# Antibody Fv variants against a bacterial lipocalin-like domain-containing protein

A loop tryptophan, set in a surface rich in aspartate and glutamate, marked the site on the target, a bacterial lipocalin-like domain-containing protein. All structures and outcomes here were computed rather than measured, with each effect reflecting how a model rated the predicted interface.

Target sequence: MEHLVQTKIKPFVGKWSILEMEAWDREYVNMEVPGYFSFNKDGRGSFQFGLVRGEMDCRLENVGGKARIEFSWEGQDELDPVNGRGWAVIEDEELRGRIFLHLGDDSGFRATRS

Starting Fv: VH: QVQLQESGPGLVKPSETLSLTCTVSGFSVSDYMLHWVRQAPGKGLEWLGVIMNVTSAIYNTPFTSRLTISVDTSKNQFSLKLSSVTAADTAVYYCARNSLQAFAHWGQGTLVTVSS VL: EIVLTQSPDFQSVTPKEKVTITCRASQSIRLLLHWYQQKPDQSPKLLIKHAKTLESGIPSRFSGSGSGTDFTLTINSLEAEDAATYYCQQSEDLPRTFGQGTKLEIK

Folding the sequences together gives this model.
């Protein structure tokens, strides 16, 4: 199972520049750094948009024959420790998914390879 | 569900100390920037201060000598003490918590009247 | 300290009209400006965060715009329930500061 998981995660590996989020304006998303999601081969990753940043623990799922990366994350909203979850798929060479803050906001997102 | 609720005496005599407690649920007081805001009758909102990381407080400039904000982690509460009060301190006092840098969660507010 | 100045202080308006409230910051606060509605005897209610982002559960007739120092809250088709005082607030720096408020009354 470990080999199959590592093989299936390859399409997600790398840095993805956020093109758009449903909940937040593009200017906010890029306010501190260019907004991004980054996935590593070992199933970890990181993201930042605006003043929200986190580290991800990723799992692969097969949903209707399509690979879907699902993650939990922990990080900060400015100085507040926060955590949540999310998921993404690759469609039309874009990363498309949703990120959730625990008991808080959530947003869809689209991203492209950096 | 995130909730905040102020409690304390509604009447305080001049020169004494105003003391209020905010009881929270749905989150830990250890994990958030926790704010006090007040509003004098018929007036606007005035930010008083914040406490973060349990012990790190920053107060608005006019209050630095009179205001103390503190946390009681065992009761999941944070508190405000304002010393040497005058009639100018009569206001509705709110506790509030950030979400994505905005005050998304407010207590119901409690009126404190400073009167002889 | 960052000063926020709202305009107008007061406006009497007719239902279904478009209402515009402005907030000017004494220095750039980027997008870290938020709008609140407060009805009599109630706590402030967050309407818009980060200048433009509508809070969940807030009607779409509310919108926000601006960045840097000049910001606008717009109510596209005013309803009677929108009679309230509106405040802007910045979170770029400590101390946090509020505008002086804009009171809307419905004719």
């Amino acid at each position: 199972m470990e080999h199959l998981v590592q093989t299936k995660i390859k399409p997600f590996v790398g840095k993805w520049s956020i093109l758009e989020m449903e909940a937040w304006d593009r200017e906010y998303v890029n306010m501190e750094v260019p907004g991004y999601f980054s996935f590593n081969k070992d199933g970890r990753g990181s993201f930042q948009f605006g003043l929200v940043r986190g580290e991800m623990d990723c799992r692969l799922e097969n949903v209707g024959g399509k690979a879907r990366i699902e993650f939990s994350w922990e990080g900060q909203d400015e100085l507040d420790p926060v955590n949540g979850r999310g998921w993404a798929v690759i469609e039309d060479e874009e990363l498309r998914g949703r990120i959730f803050l625990h008991l808080g906001d959530d947003s869809g997102f689209r991203a492209t390879r950096s | 569900q995130v909730q905040l609720q102020e409690s304390g005496p509604g009447l305080v005599k001049p020169s004494e100390t105003l003391s209020l407690t905010c009881t929270v649920s749905g989150f830990s007081v250890s994990d958030y920037m926790l704010h006090w805001v007040r509003q004098a009758p018929g007036k606007g909102l005035e930010w008083l201060g914040v406490i973060m990381n349990v012990t790190s407080a920053i107060y608005n400039t006019p209050f630095t000598s009179r205001l103390t904000i503190s946390v009681d982690t065992s009761k999941n509460q944070f508190s405000l003490k304002l010393s040497s009060v005058t009639a100018a301190d009569t206001a509705v006092y709110y506790c509030a918590r950030n979400s994505l840098q905005a005050f998304a969660h407010w207590g119901q507010g409690t009126l404190v009247t400073v009167s002889s | 300290e960052i000063v926020l100045t709202q305009s107008p202080d007061f406006q009497s308006v007719t239902p279904k009209e478009k209402v515009t409230i402005t907030c000017r910051a004494s220095q750039s606060i980027r997008l870290l400006l938020h709008w609140y509605q407060q009805k009599p005897d109630q706590s402030p209610k967050l309407l818009i965060k980060h200048a433009k982002t509508l809070e969940s559960g807030i009607p779409s007739r509310f919108s926000g715009s601006g960045s840097g120092t000049d910001f606008t809250l717009t109510i596209n088709s005013l309803e009677a329930e929108d009679a309230a005082t509106y405040y802007c607030q910045q979170s770029e720096d400590l101390p946090r500061t509020f505008g002086q408020g804009t009171k809307l009354e419905i004719k």

Numbering ran sequentially along each chain, not by an antibody scheme. Binder residues carry VH or VL, and the rest belong to the target. Each mutant was built on, and compared with, the best design so far, called the incumbent.

## 1. VL T53E

VL T53, in CDR-L2, hydrogen-bonded to the backbone of target A23 and rested against W24. With glutamate there, the mutant came out behind in the prediction. The model could not place it reliably, so its contacts were unknown. A longer, negative side chain probably fitted poorly so near target D25.

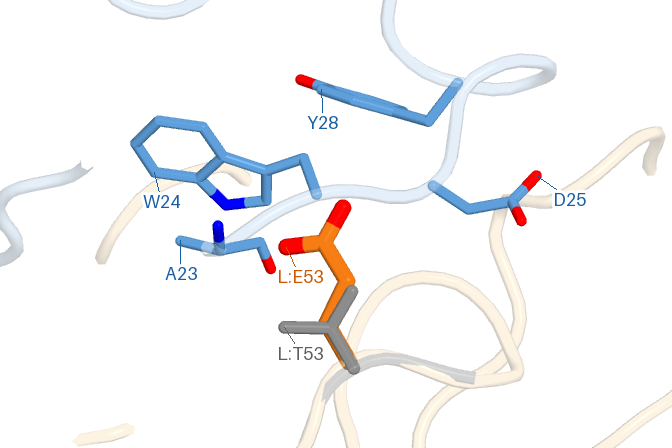
VL T53E overlaid on the incumbent's pose, with the old side chain gray, the new one orange, and target A23, W24, D25 and Y28 blue. These views use one predicted model apiece and draw its polar contacts as dashes; the text counts only contacts that most of the models share.

## 2. VL R30I

Isoleucine replaced the CDR-L1 arginine that lay against target M31 and formed a salt bridge with E32. The result was a predicted loss. No dependable pose emerged, but isoleucine cannot pair with a carboxylate, which may explain the cost.

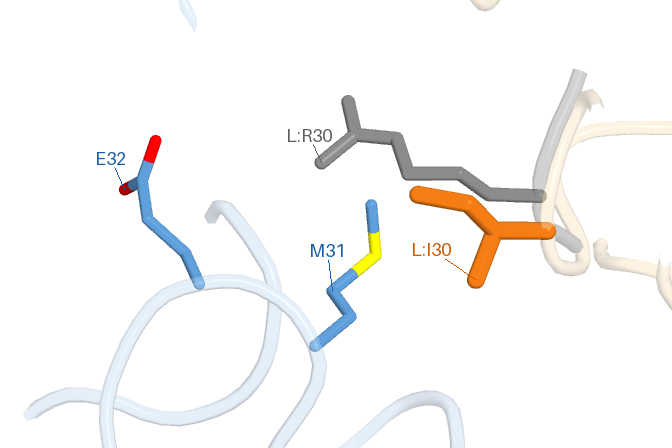
VL R30I beside target M31 and E32.

## 3. VH Q101L

VH Q101, in CDR-H3, touched target L51 and E78. The leucine mutant scored below the incumbent, which remained the starting design. Its placement was uncertain. Leucine might have suited L51, but it offered nothing polar to the acidic E78.

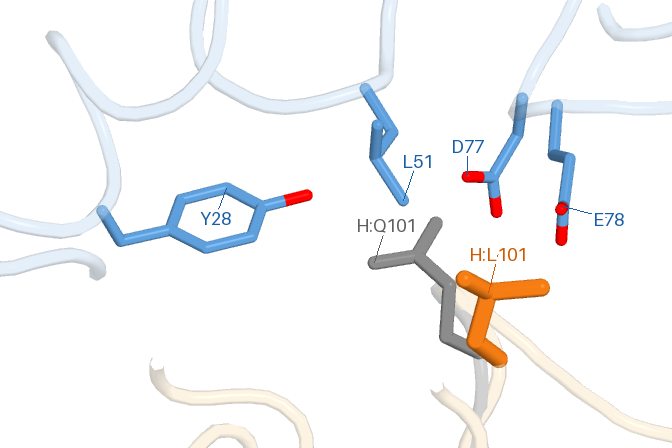
VH Q101L with target Y28, L51, D77 and E78.

## 4. VL L31V

The CDR-L1 leucine lying against the target's helical E27 and Y28 was shortened to valine. This mutant came out ahead in the prediction and became the incumbent. Valine kept those contacts, and framework residue VL S67 gained a hydrogen bond to E27. Meanwhile, VH L100 lost its packing against D77 and L101, as did VL T53 against W24. The smaller side chain may have let the Fv settle differently, though these mixed changes gave no clear explanation.

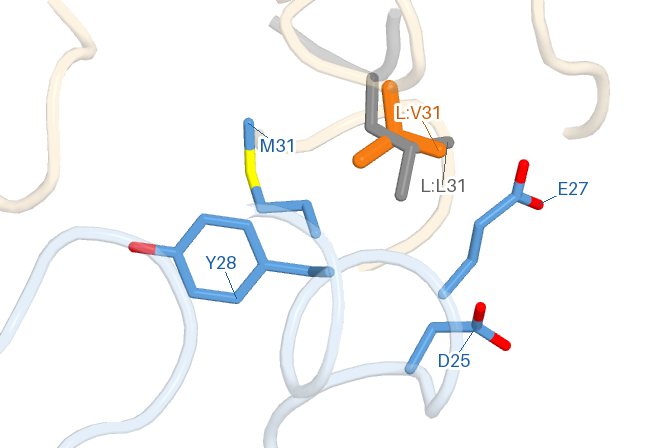
VL L31V among target D25, E27, Y28 and M31.

## 5. VH S99W

VH S99, in CDR-H3, only grazed target D77. Tryptophan made the Fv more likely to bind, by the model, and was carried forward. It lay against target strand residues L101 and G104 and hydrogen-bonded to D105. The indole probably filled space that serine could not reach, supplying both a broad nonpolar face and a hydrogen-bond donor.

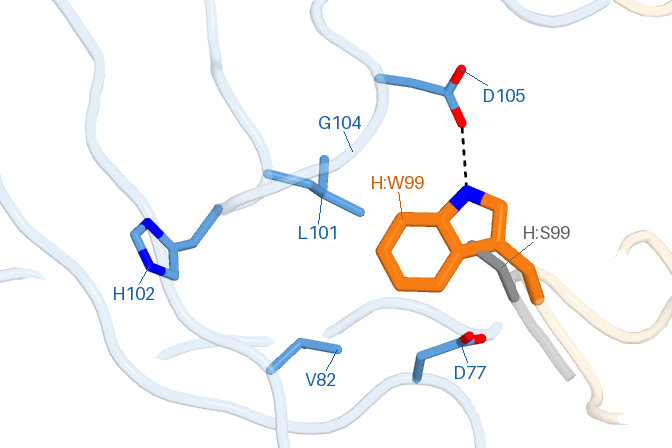
VH S99W with target D77, V82, L101, H102, G104 and D105.

## 6. VH Q101R

In the incumbent, VH Q101 now hydrogen-bonded to target Y28 and D77 and leaned on Y28 and L51. Substituting arginine brought a large predicted gain, and this mutant took over as incumbent. Arginine lay along L51 and E78, formed a salt bridge with E78 and made a backbone hydrogen bond with D77. Its long stem and positive tip seemed well matched to a leucine beside an acid.

Elsewhere, VH M52 met L79, VH L100 regained D77, and VL H50 hydrogen-bonded to W24, while VH D31 left P81 and VH L100 left W24.

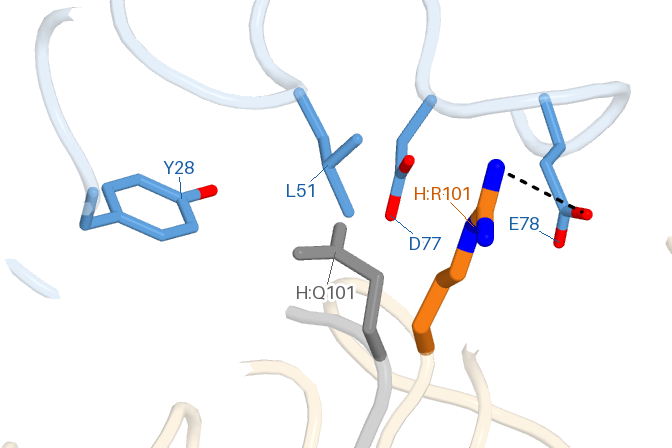
VH Q101R among target Y28, L51, D77 and E78.

## 7. VH Y32N

Asparagine took the place of the CDR-H1 tyrosine that covered target D80 and P81. The mutant scored far below the incumbent. Asparagine scarcely reached either residue. Although VH D31 picked up P81 and VH N98 hydrogen-bonded to D80, VH W99 lost its contact with G104 and its bond to D105. The tyrosine ring probably both packed well against proline and steadied CDR-H3.

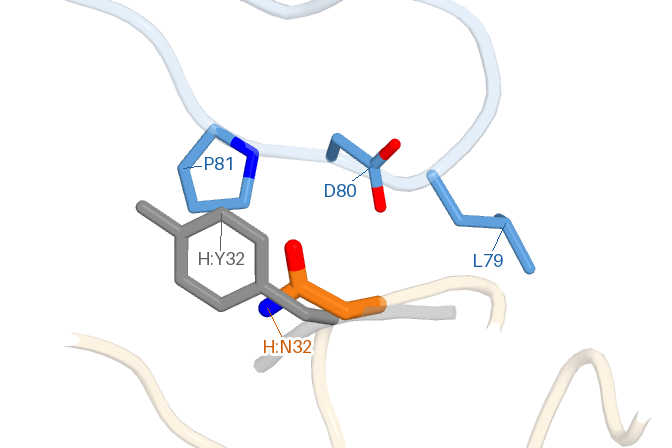
VH Y32N beside target L79, D80 and P81.

## 8. VL R96V

VL R96, in CDR-L3, formed a salt bridge with target E78. With valine instead, the Fv was far less likely to bind, by the model, and had no trustworthy pose. VH R101 was still present, suggesting that it could not satisfy E78 alone.

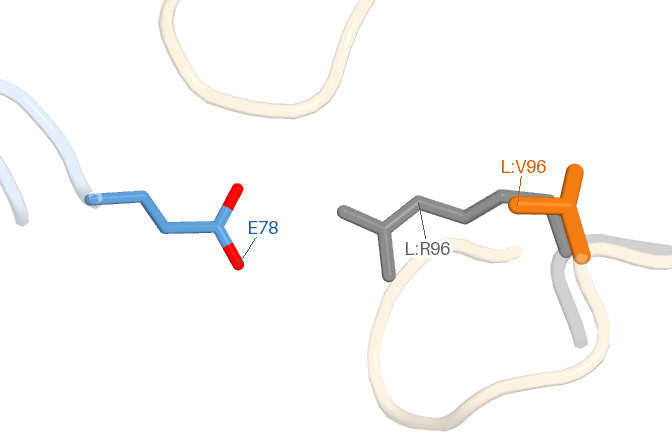
VL R96V overlaid on the incumbent's pose near target E78.

## 9. VH R101L

Leucine replaced the CDR-H3 arginine that engaged target L51, D77 and E78. A large predicted loss followed, and the model settled on no reliable arrangement. Leucine had now trailed both glutamine and arginine here, implying that the position favored a polar side chain, preferably a positive one.

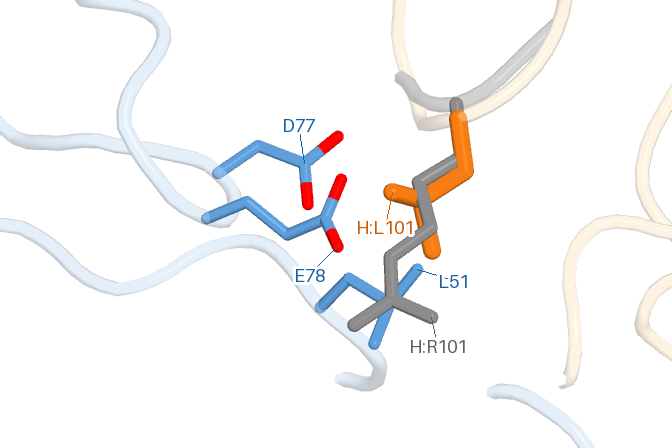
VH R101L overlaid on the incumbent's pose with target L51, D77 and E78.

## 10. VL K49S

The framework lysine that paired with target D105 was changed to serine. This mutant came out far behind in the prediction. Serine made no lasting contact with the target, VH W99 lost the packing it had by then against V82, and VL H50 lost its bond to W24. A salt bridge gained between VL K52 and E27 did not compensate. The lysine may also have offset repulsion between D105 and nearby VL E55.

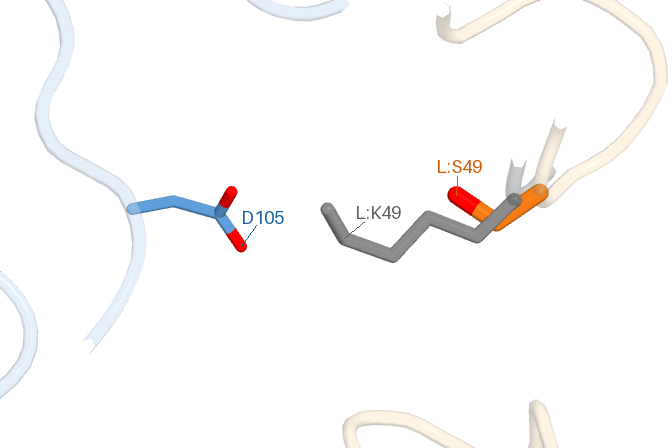
VL K49S near target D105.

## 11. VL R30M

VL R30 lay against target M31, hydrogen-bonded to its backbone and paired with E32. The methionine mutant scored below the incumbent. Only the packing against M31 survived. Together with the isoleucine result, this suggested that arginine's charged tip mattered beyond its nonpolar stem.

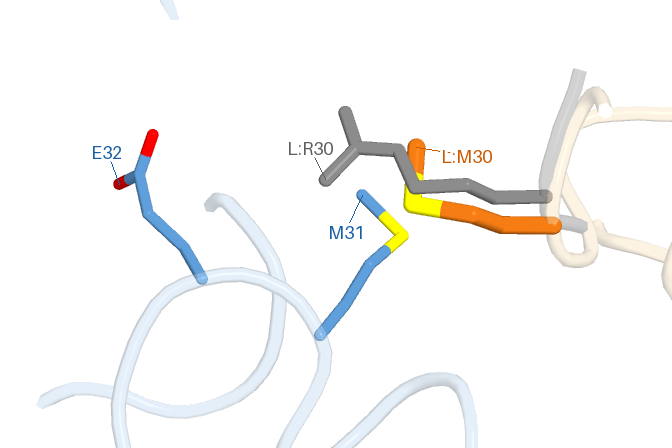
VL R30M beside target M31 and E32.

## 12. VL K52R

VL K52, in CDR-L2, rested on target D25 and formed a salt bridge with it. Arginine left the prediction about level, so the incumbent kept lysine. The new side chain preserved the D25 contacts and also paired with E27. Either positive residue apparently sufficed, perhaps because an added ion pair gains little when water competes for it.

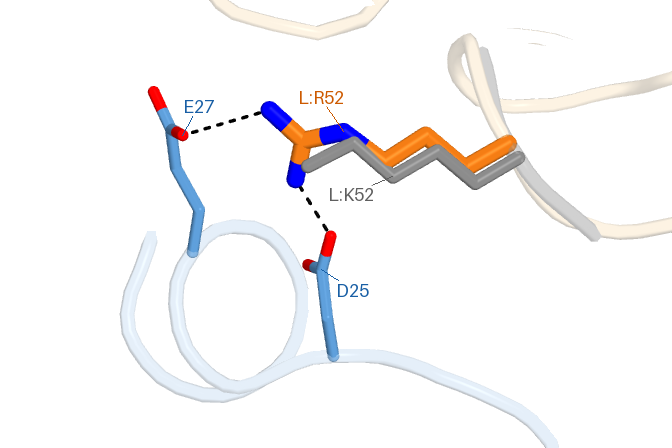
VL K52R with target D25 and E27.

## 13. VH N98Y

Tyrosine replaced a CDR-H3 asparagine that just brushed target D80. The predicted loss was large, and the complex could not be modelled with confidence. Such slight contact did not explain the result, although a bulky ring might have crowded the interface or distorted the loop.

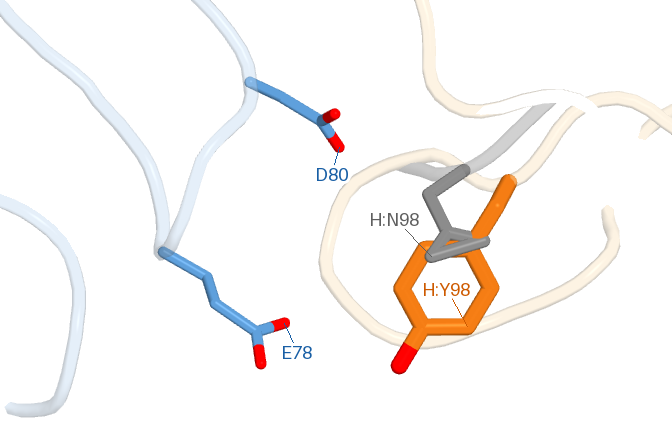
VH N98Y near target E78 and D80.

## 14. VL H50F

VL H50, in CDR-L2, hydrogen-bonded to target W24 and sat against Y28. By the model, phenylalanine there made binding much less likely. It retained the Y28 contact but had no ring nitrogen to bond with W24, the probable source of the loss.

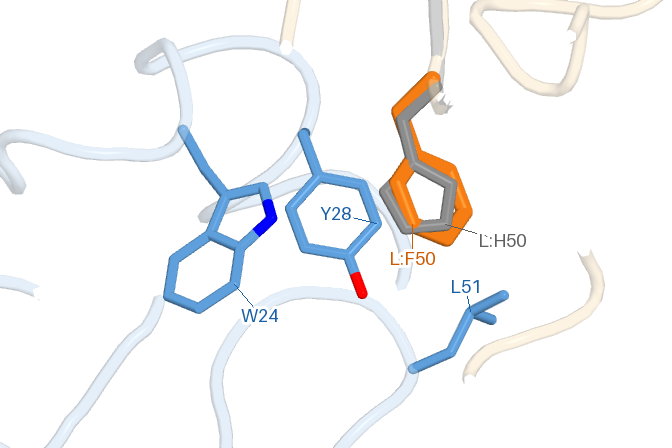
VL H50F among target W24, Y28 and L51.

## 15. VH M52L

The CDR-H2 methionine touching target L79 became leucine. The mutant scored about the same as the incumbent and was not carried forward. Leucine still met L79, while VL K52 gained a salt bridge with E27 and VH W99 lost contact with V82. Either nonpolar side chain seemed adequate.

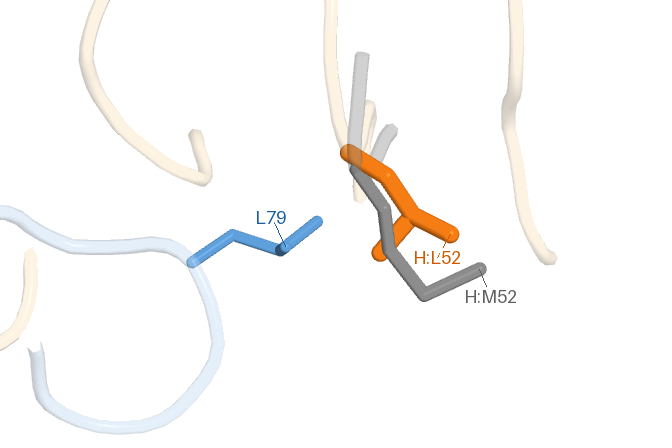
VH M52L beside target L79.

## The best design and what the predictions favored

The best design carried VL L31V + VH S99W + VH Q101R. It scored far above the start, with a confidently predicted interface.

Final Fv: VH: QVQLQESGPGLVKPSETLSLTCTVSGFSVSDYMLHWVRQAPGKGLEWLGVIMNVTSAIYNTPFTSRLTISVDTSKNQFSLKLSSVTAADTAVYYCARNWLRAFAHWGQGTLVTVSS VL: EIVLTQSPDFQSVTPKEKVTITCRASQSIRVLLHWYQQKPDQSPKLLIKHAKTLESGIPSRFSGSGSGTDFTLTINSLEAEDAATYYCQQSEDLPRTFGQGTKLEIK

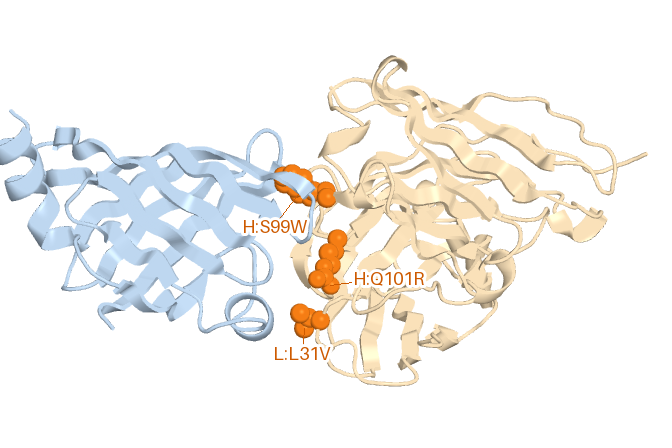
The final complex, with the target pale blue, the binder pale orange, and the side chains of VL L31V + VH S99W + VH Q101R as orange spheres.

The predictions favored long, positive side chains facing the target's acids: VH R101 and VL R96 at E78, VL K49 at D105, and VL R30 at E32. Lysine and arginine served about equally at VL 52, opposite D25.

They also favored rings in particular places: VH W99 across V82, L101 and G104 with a bond to D105, VH Y32 over D80 and P81, and VL H50 where it could bond to W24. Valine was preferred to leucine at VL 31, while VH 52 accepted methionine or leucine against L79.

The substitutions to avoid, by the model, were those that removed an acid's positive partner, traded a hydrogen-bonding group for a purely nonpolar one, or cut VH Y32 down to asparagine. Glutamate at VL 53 and a bulky tyrosine at VH 98 were also disfavored.